Designing a minibinder against the Streptomyces immunity protein Imm1

Target sequence: MFEIRVICDPADADRVTAALTTAFAIGDARRYPTRDGKRTRLYLAADHHPAPKDWPTPEQAYASAPSINSEIGWTACTLATAECFTELDREFYLRKAALLDRIALLDEPAGTDGDATDTAFAAAVYLLDIDQPGVICDPRAYVRQQYARLHDQ

Starting binder: MYREYLIIIKFIDFFIEFFSGSGDFSKEFFEESKFILYELLKNEDDEELRDAILSLIKFLEKFQEYHFK

Here is the predicted structure of the unmutated complex.
């Protein structure tokens, strides 16, 4: 199972959902406003056809990552030293989303609730909203891809 | 158990909303938030996590001064 994300005008939401239902086995659809409230986010549960091949595993994506504790420290320090009422940059949100993905990956084998998973998913979706890459993908897989590219430089 | 990680991250997420300038925050909110962060600090042995918690306390005090003059 996978989730399809669409950002569109509210007037288009039903037509987009109908078209996607033709192409995929669509389960529950969820709608949220964008941060500015002018558009709608659609999140559609869907059955998957063959996955793309350029998505690194968590082990590949995070092989060179600093420790989780170090990344928590960086995230907190970056927030504490930034000027108030300025936007945090893309790197901040990418590293925060990757950090949350790593915490969720540690929790999921033994976890009894979905809080870590939900938090990681929300952060991944936020990165997708920033980037608007124009592809249908698992948000957490997208974070892993983008994080791996950050460290290839 | 990664519950402490999630508590710290949820404070970061909440403080990002302060960063945007949204929300109306009472004096009680700032005191309760500081209390929680100090309790986390009291029970934390990892130096990097301690530094993260201290950074959040510093941010909260700075924002409280800004918010109330």
């Amino acid at each position: 199972m996978f989730e399809i994300r669409v950002i569109c005008d509210p007037a288009d939401a039903d037509r987009v959902t109908a078209a996607l239902t033709t192409a995929f086995a669509i389960g529950d659809a969820r709608r949220y406003p964008t941060r500015d409230g002018k558009r709608t986010r659609l999140y559609l549960a869907a059955d998957h056809h063959p996955a793309p091949k350029d998505w690194p595993t968590p082990e590949q994506a995070y092989a060179s990552a600093p420790s989780i504790n170090s990344e928590i420290g960086w995230t907190a320090c970056t927030l504490a030293t930034a000027e108030c009422f300025t936007e945090l940059d893309r790197e901040f949100y990418l590293r925060k989303a990757a950090l949350l993905d790593r915490i969720a990956l540690l929790d999921e084998p033994a976890g009894t609730d979905g809080d870590a998973t939900d938090t990681a998913f929300a952060a991944a979706v936020y990165l997708l909203d920033i980037d608007q890459p124009g592809v249908i993908c698992d948000p957490r897989a997208y974070v892993r891809q983008q994080y791996a590219r950050l460290h290839d430089q | 158990m990664y519950r402490e990680y999630l508590i710290i991250i949820k404070f970061i997420d909440f403080f990002i909303e302060f960063f945007s300038g949204s929300g109306d925050f009472s004096k009680e909110f700032f005191e309760e938030s500081k209390f929680i962060l100090y309790e986390l600090l009291k029970n934390e042995d990892d130096e990097e996590l301690r530094d993260a918690i201290l950074s959040l306390i510093k941010f909260l005090e700075k924002f409280q001064e800004y918010h109330f003059k």

Every structure and outcome here is a computational prediction, not a measurement.

Q: The first reference is the starting binder. Its tyrosine 5 hydrogen-bonds to the target's Asn69, isoleucine 12 touches Thr75 and Ala76, phenylalanine 19 spans Leu79 to Leu88, and phenylalanine 63 grazes Cys84. (Three-letter names are the target's unless marked otherwise.) Does binding rise after changing tyrosine 5 to phenylalanine, isoleucine 12 to alanine, phenylalanine 19 to tyrosine and phenylalanine 63 to leucine?

A: No, predicted binding falls. Position 5 keeps only Ile72, position 12 shifts to Leu79, and position 19 touches only Phe85. Reduced packing is a plausible cause.

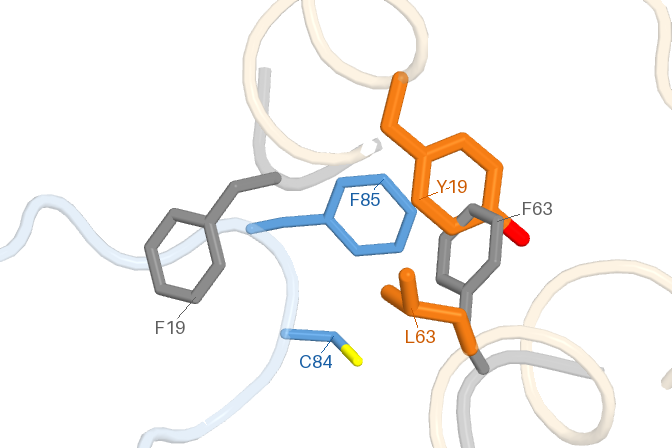
Phenylalanine 19 to tyrosine and phenylalanine 63 to leucine near Cys84 and Phe85, with the old binder laid onto the new pose (old side chains gray, new orange, target blue). In every panel, a dashed line is a polar contact in that particular model; the discussion ignores those that don't recur across predictions.

Q: Phenylalanine 19 touches Leu79, Ala82, Leu88 and the loop between. Will changing phenylalanine 19 to alanine make binding worse?

A: No, the prediction is about equal, and the reference stays. A backbone hydrogen bond to Phe85 appears and isoleucine 16 reaches Leu79, perhaps compensating for the ring.

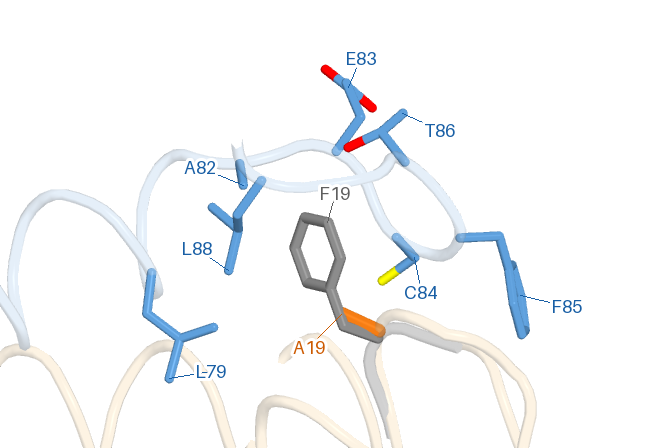
Phenylalanine 19 to alanine beside Leu79, Phe85 and Leu88.

Q: Glutamate 48 and leucine 49 lie against Asn69, and tyrosine 66 against Phe85. With phenylalanine 19 to methionine, glutamate 48 to leucine, leucine 49 to glutamine and tyrosine 66 to glutamine, would binding remain the same?

A: No, it is predicted to decrease. Glutamine 49 gains hydrogen bonds to Asn69, but putting a polar group against Ile72 may cost more than they repay.

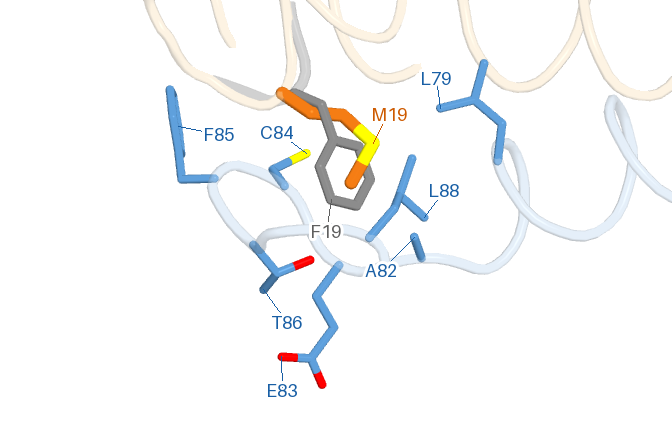
Phenylalanine 19 to methionine near Leu79, Ala82 and Leu88.

Q: Serine 55 touches Ala76, and phenylalanine 59 touches Leu79 and Ala80. Suppose we change phenylalanine 19 to methionine, serine 55 to isoleucine, phenylalanine 59 to tyrosine and tyrosine 66 to alanine. What happens?

A: Predicted binding improves, and this becomes the reference. Isoleucine 55 adds Cys77, while tyrosine 59 and methionine 19 hydrogen-bond to the backbones of Leu79 and Phe85. These gains may outweigh position 66 losing contact, though none is tested alone.

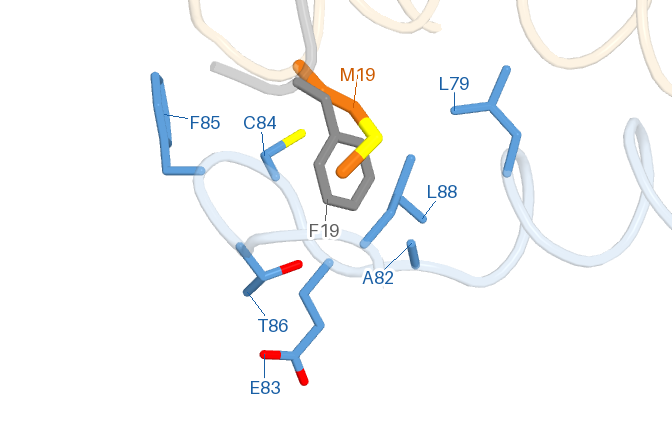
Phenylalanine 19 to methionine among Leu79, Ala82, Phe85 and Leu88.

Q: Aspartate 46 hydrogen-bonds to Asn69, while positions 12, 55 and 59 cover the helix from Thr75 to Ala80. How do isoleucine 12 to valine, aspartate 46 to threonine, isoleucine 55 to glycine and tyrosine 59 to arginine change affinity?

A: They lower predicted affinity sharply, leaving no reliable pose. Smaller or charged residues probably cover this nonpolar surface poorly, and glycine can destabilize the binder's helix.

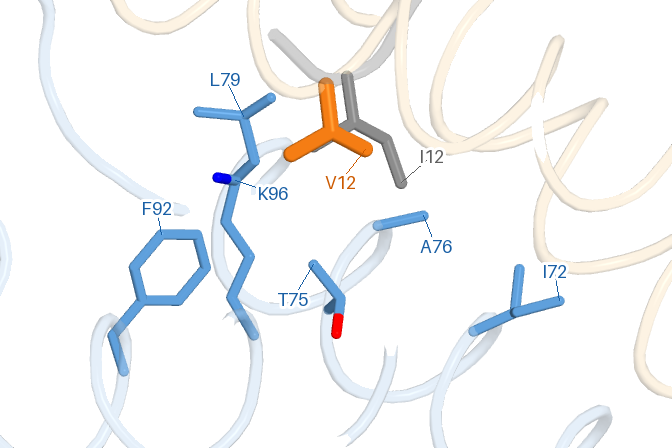
Isoleucine 12 to valine near Thr75, Ala76 and Leu79.

Q: Aspartate 13 forms a salt bridge with Lys96, isoleucine 16 touches Leu88 and Phe92, and positions 5 and 49 meet Asn69 and Ile72. Does binding rise with tyrosine 5 to histidine, aspartate 13 to glutamine, isoleucine 16 to threonine and leucine 49 to phenylalanine?

A: No, it falls steeply in the prediction. Histidine keeps the Asn69 hydrogen bond, but neutral glutamine cannot form the salt bridge and threonine loses Leu88. Both losses may contribute.

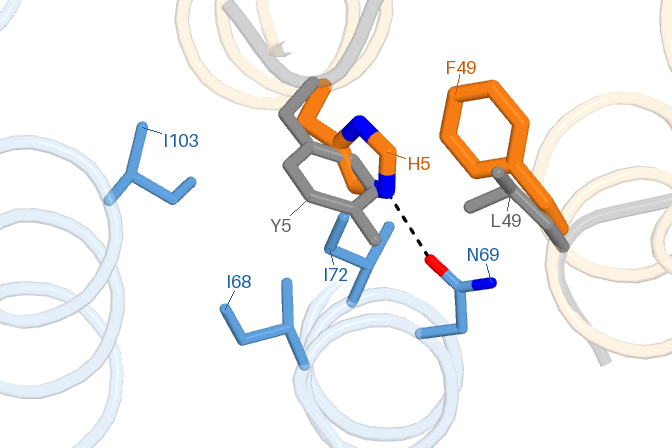
Tyrosine 5 to histidine and leucine 49 to phenylalanine around Asn69 and Ile72.

Q: Isoleucine 9 rests on Leu99 and Leu100, and isoleucine 16 also touches Lys96. Will tyrosine 5 to leucine, isoleucine 9 to methionine and isoleucine 16 to glutamate make binding worse?

A: No, modelled binding is about equal, so the reference stands. Leucine loses the Asn69 hydrogen bond, while methionine reaches Lys96 and glutamate forms a salt bridge with it. The effects may cancel.

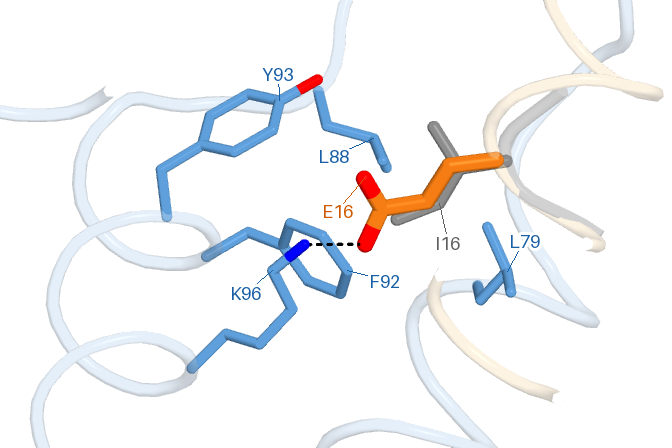
Isoleucine 16 to glutamate near Phe92 and Lys96.

Q: Tyrosine 2 touches Leu106 and Asp107, phenylalanine 15 touches Leu79, glycine 21 grazes Phe85, and glutamate 48 meets Asn69 and Ser70. With tyrosine 2 to phenylalanine, phenylalanine 15 to asparagine, glycine 21 to arginine and glutamate 48 to leucine, would binding hold steady?

A: No, predicted binding drops greatly, and the binder cannot be placed with confidence. Polar asparagine facing Leu79 is one suspect.

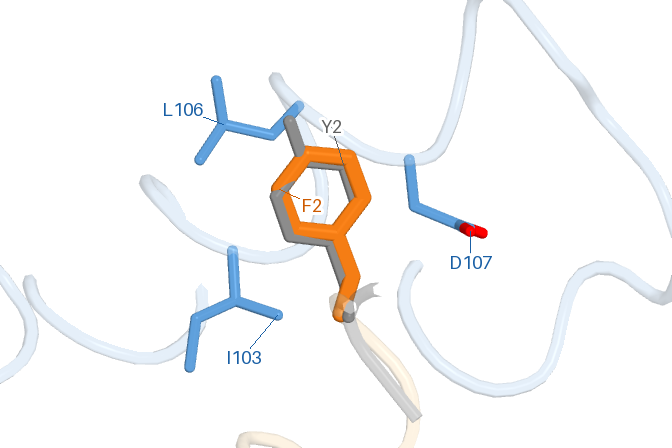
Tyrosine 2 to phenylalanine near Leu106 and Asp107.

Q: Isoleucine 12 sits against Thr75, Ala76 and Leu79. Suppose we change only isoleucine 12 to leucine. What happens?

A: Predicted binding weakens. Leucine touches the same residues, but phenylalanine 15 loses Leu79 and leucine 6 loses Ile103. Different branching may disturb how the helix sits.

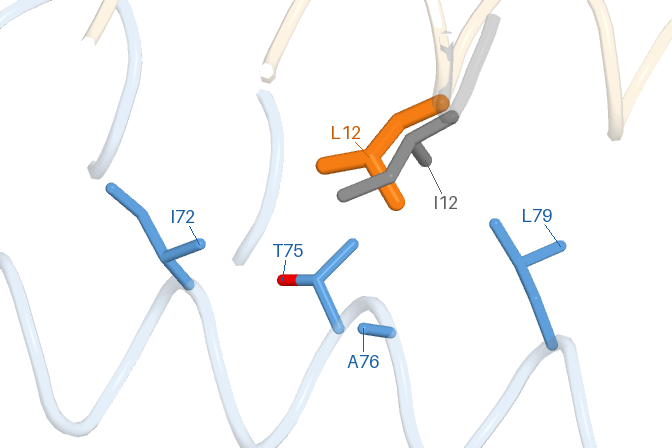
Isoleucine 12 to leucine against Thr75, Ala76 and Leu79.

Q: Aspartate 46 and leucine 49 meet Asn69, and alanine 52 touches Ile72. How do aspartate 46 to asparagine, leucine 49 to tyrosine and alanine 52 to isoleucine change affinity?

A: Computed affinity falls far, with no dependable pose. Two larger side chains may crowd the target's helix.

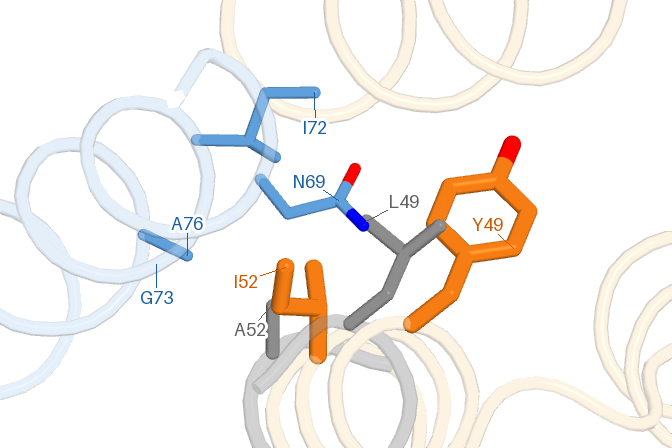
Alanine 52 to isoleucine and leucine 49 to tyrosine near Asn69 and Ile72.

Q: Tyrosine 5 touches Ile68, Ile72 and Ile103 and hydrogen-bonds to Asn69. Does binding rise after changing tyrosine 5 to glutamine?

A: Yes, predicted binding rises, giving a new reference. Glutamine keeps the hydrogen bond and Ile72, while isoleucine 9 gains Ile72 and glutamate 48 bonds to the Ser70 backbone. A slimmer polar side chain may let its neighbours settle.

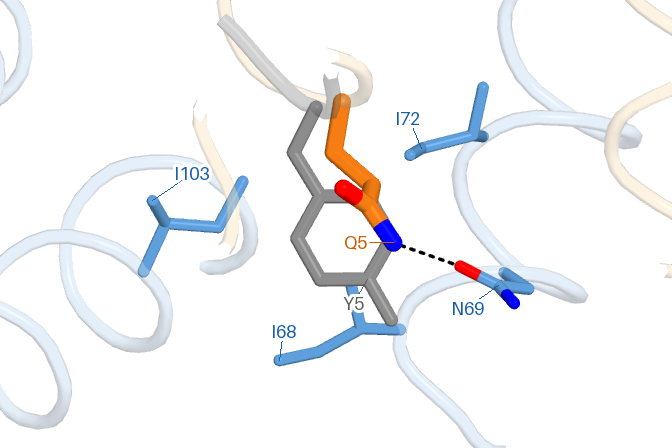
Tyrosine 5 to glutamine beside Asn69 and Ile72.

Q: Glutamine 5 bonds to Asn69, isoleucine 16 touches Leu88 and Phe92, and methionine 19 lies between Leu79 and Leu88. Will glutamine 5 to phenylalanine, isoleucine 16 to aspartate and methionine 19 to tryptophan make binding worse?

A: Yes, far worse in the model. Aspartate bonds to Tyr93 and Lys96, but the Asn69 hydrogen bond from position 5 goes, and tryptophan touches only Cys84. Leaving Leu88 and Phe92 less covered is probably costly.

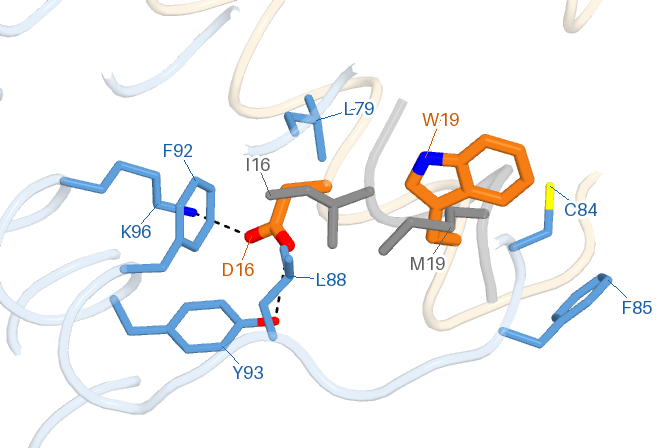
Methionine 19 to tryptophan and isoleucine 16 to aspartate near Cys84, Tyr93 and Lys96.

Q: Isoleucine 8 grazes Ile72, phenylalanine 15 touches Leu79, and leucine 56 touches Ala76. With glutamine 5 to lysine, isoleucine 8 to valine, phenylalanine 15 to valine and leucine 56 to isoleucine, would binding stay the same?

A: No, it is expected to decrease. Lysine still bonds to Asn69, but position 56 loses steady contact, methionine 19 loses Leu88 and tyrosine 59 loses Leu79, suggesting looser packing.

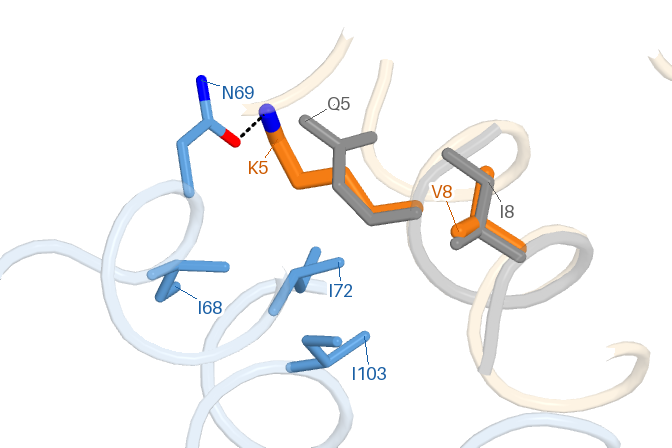
Glutamine 5 to lysine and isoleucine 8 to valine near Asn69 and Ile72.

Q: Isoleucine 9 touches Ile72, Leu99 and Leu100, isoleucine 55 touches Ala76 and Cys77, and phenylalanine 63 grazes Cys84. Suppose we change isoleucine 9 to phenylalanine, isoleucine 55 to asparagine and phenylalanine 63 to isoleucine. What happens?

A: Predicted binding weakens greatly. The new ring adds Lys96 and Ile103, yet leucine 6 and isoleucine 12 lose contacts, as though it props the helix away. Asparagine also loses Cys77.

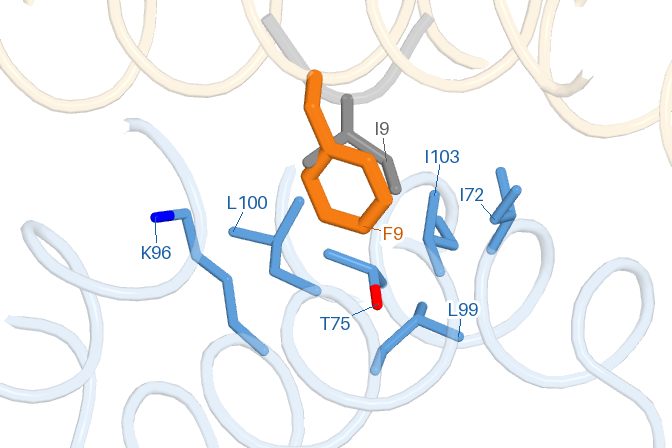
Isoleucine 9 to phenylalanine among Ile72, Leu100 and Ile103.

Q: Phenylalanine 15 rests on Leu79. How does phenylalanine 15 to tyrosine change affinity?

A: It lowers predicted affinity. The ring still touches Leu79, but methionine 19 loses Leu88 and its backbone bond to Phe85. The added hydroxyl may unsettle this end of the helix.

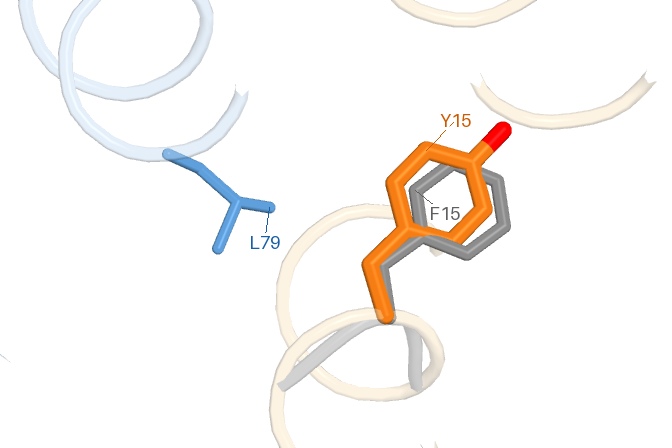
Phenylalanine 15 to tyrosine beside Leu79.

Q: Tyrosine 2 touches Ile68 and Leu106, alanine 52 touches Ile72, and tyrosine 59 touches Leu79 and Ala80. Does binding rise after tyrosine 2 to phenylalanine, alanine 52 to glutamine and tyrosine 59 to leucine?

A: No, predicted binding plunges and the pose is uncertain. As with isoleucine earlier, position 52 may lack room.

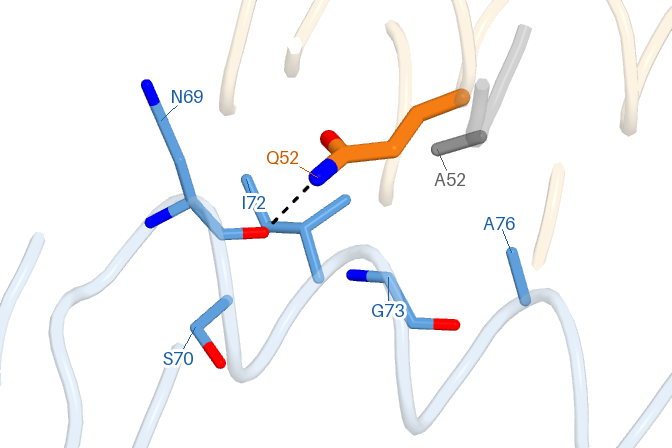
Alanine 52 to glutamine near Ile72, Gly73 and Ala76.

Q: Leucine 6 touches Asp115, Ala116 and Thr119, while positions 9, 12 and 59 cover Leu100, Ala76 and Ala80 respectively. Will leucine 6 to serine, isoleucine 9 to tyrosine, isoleucine 12 to serine and tyrosine 59 to isoleucine make binding worse?

A: Yes, far worse by prediction, with no trustworthy pose. The serines probably remove nonpolar packing, and tyrosine may crowd position 9.

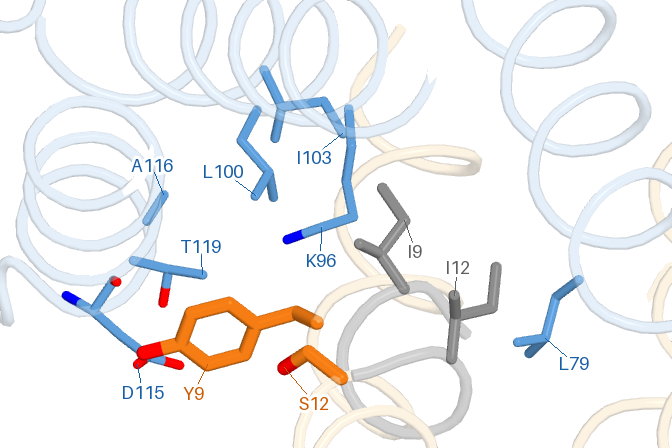
Isoleucine 9 to tyrosine and isoleucine 12 to serine, laid onto the earlier pose near Leu79, Lys96 and Leu100.

Q: Glutamate 4 has no steady contact, leucine 6 lies by Ala116, and glutamate 48 hydrogen-bonds to Ser67 and Ser70. With glutamate 4 to threonine, leucine 6 to phenylalanine and glutamate 48 to leucine, would binding remain the same?

A: No, it is predicted to increase, and this becomes the reference. Phenylalanine adds Leu100 and Ile103, and tyrosine 2 bonds to Asp115, although lysine 10 loses its salt bridge there and position 48 its hydrogen bonds. The ring plausibly fills spare nonpolar space, but it is not tested alone.

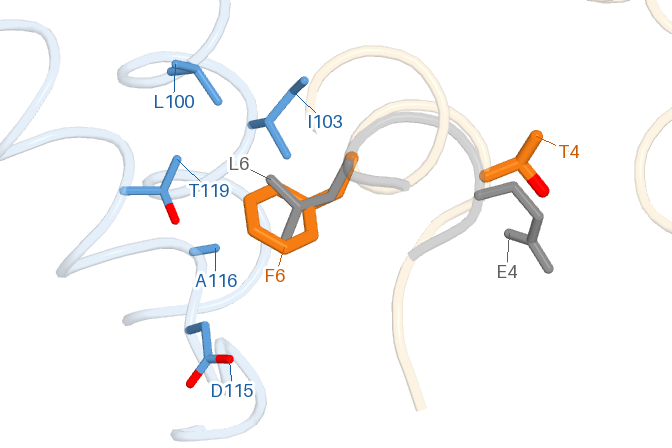
Leucine 6 to phenylalanine and glutamate 4 to threonine, with Leu100, Ile103 and Ala116.

Q: Isoleucines 8 and 9, leucine 49 and alanine 52 surround Ile72. Suppose we change isoleucine 8 to phenylalanine, isoleucine 9 to methionine, leucine 49 to arginine and alanine 52 to tryptophan. What happens?

A: Predicted binding weakens drastically, and no convincing pose emerges. So much bulk around Ile72 probably cannot fit.

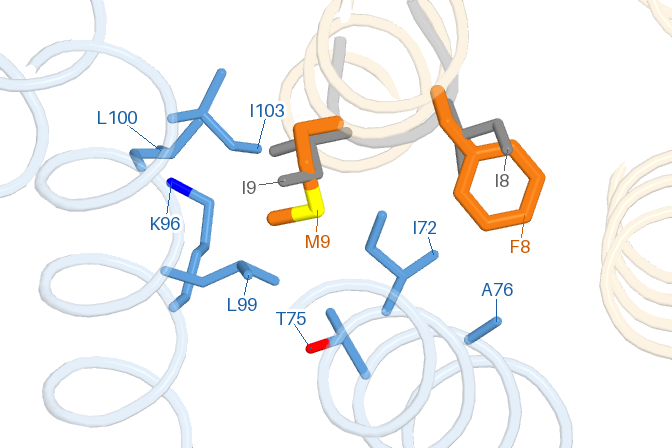
Isoleucine 9 to methionine and isoleucine 8 to phenylalanine near Ile72 and Leu100.

The best design is the reference carrying phenylalanine 6. It combines all three accepted trials and is predicted to bind far better than the start.

Final sequence: MYRTQFIIIKFIDFFIEFMSGSGDFSKEFFEESKFILYELLKNEDDELLRDAILILIKYLEKFQEAHFK

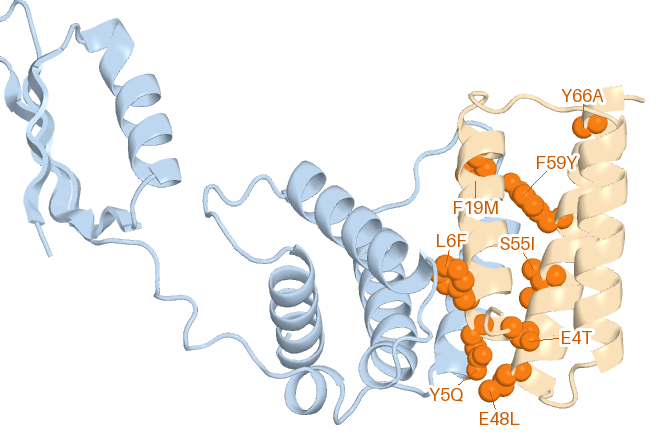
The final complex, target pale blue and binder pale orange, with side chains that differ from the start as orange spheres.

For this target, the predictions favor closely fitted nonpolar side chains on two binder helices: phenylalanine 6 by Leu100 and Ile103, isoleucine 9 by Ile72 and Leu99, isoleucine 12 and phenylalanine 15 on Leu79, isoleucine 16 on Phe92, and leucine 49, isoleucine 55 and tyrosine 59 along Asn69 to Ala80. Methionine 19 bonds to the Phe85 backbone, as alanine can. The favored polar partners are glutamine 5 and aspartate 46 for Asn69, and aspartate 13 for Lys96.

The predictions disfavor leucine at binder position 12 and tyrosine at 15, each tested alone. Less certainly, because they come in groups, they argue against rings at 9, anything larger than alanine at 52, tyrosine or tryptophan at 19, and small polar residues in the nonpolar core.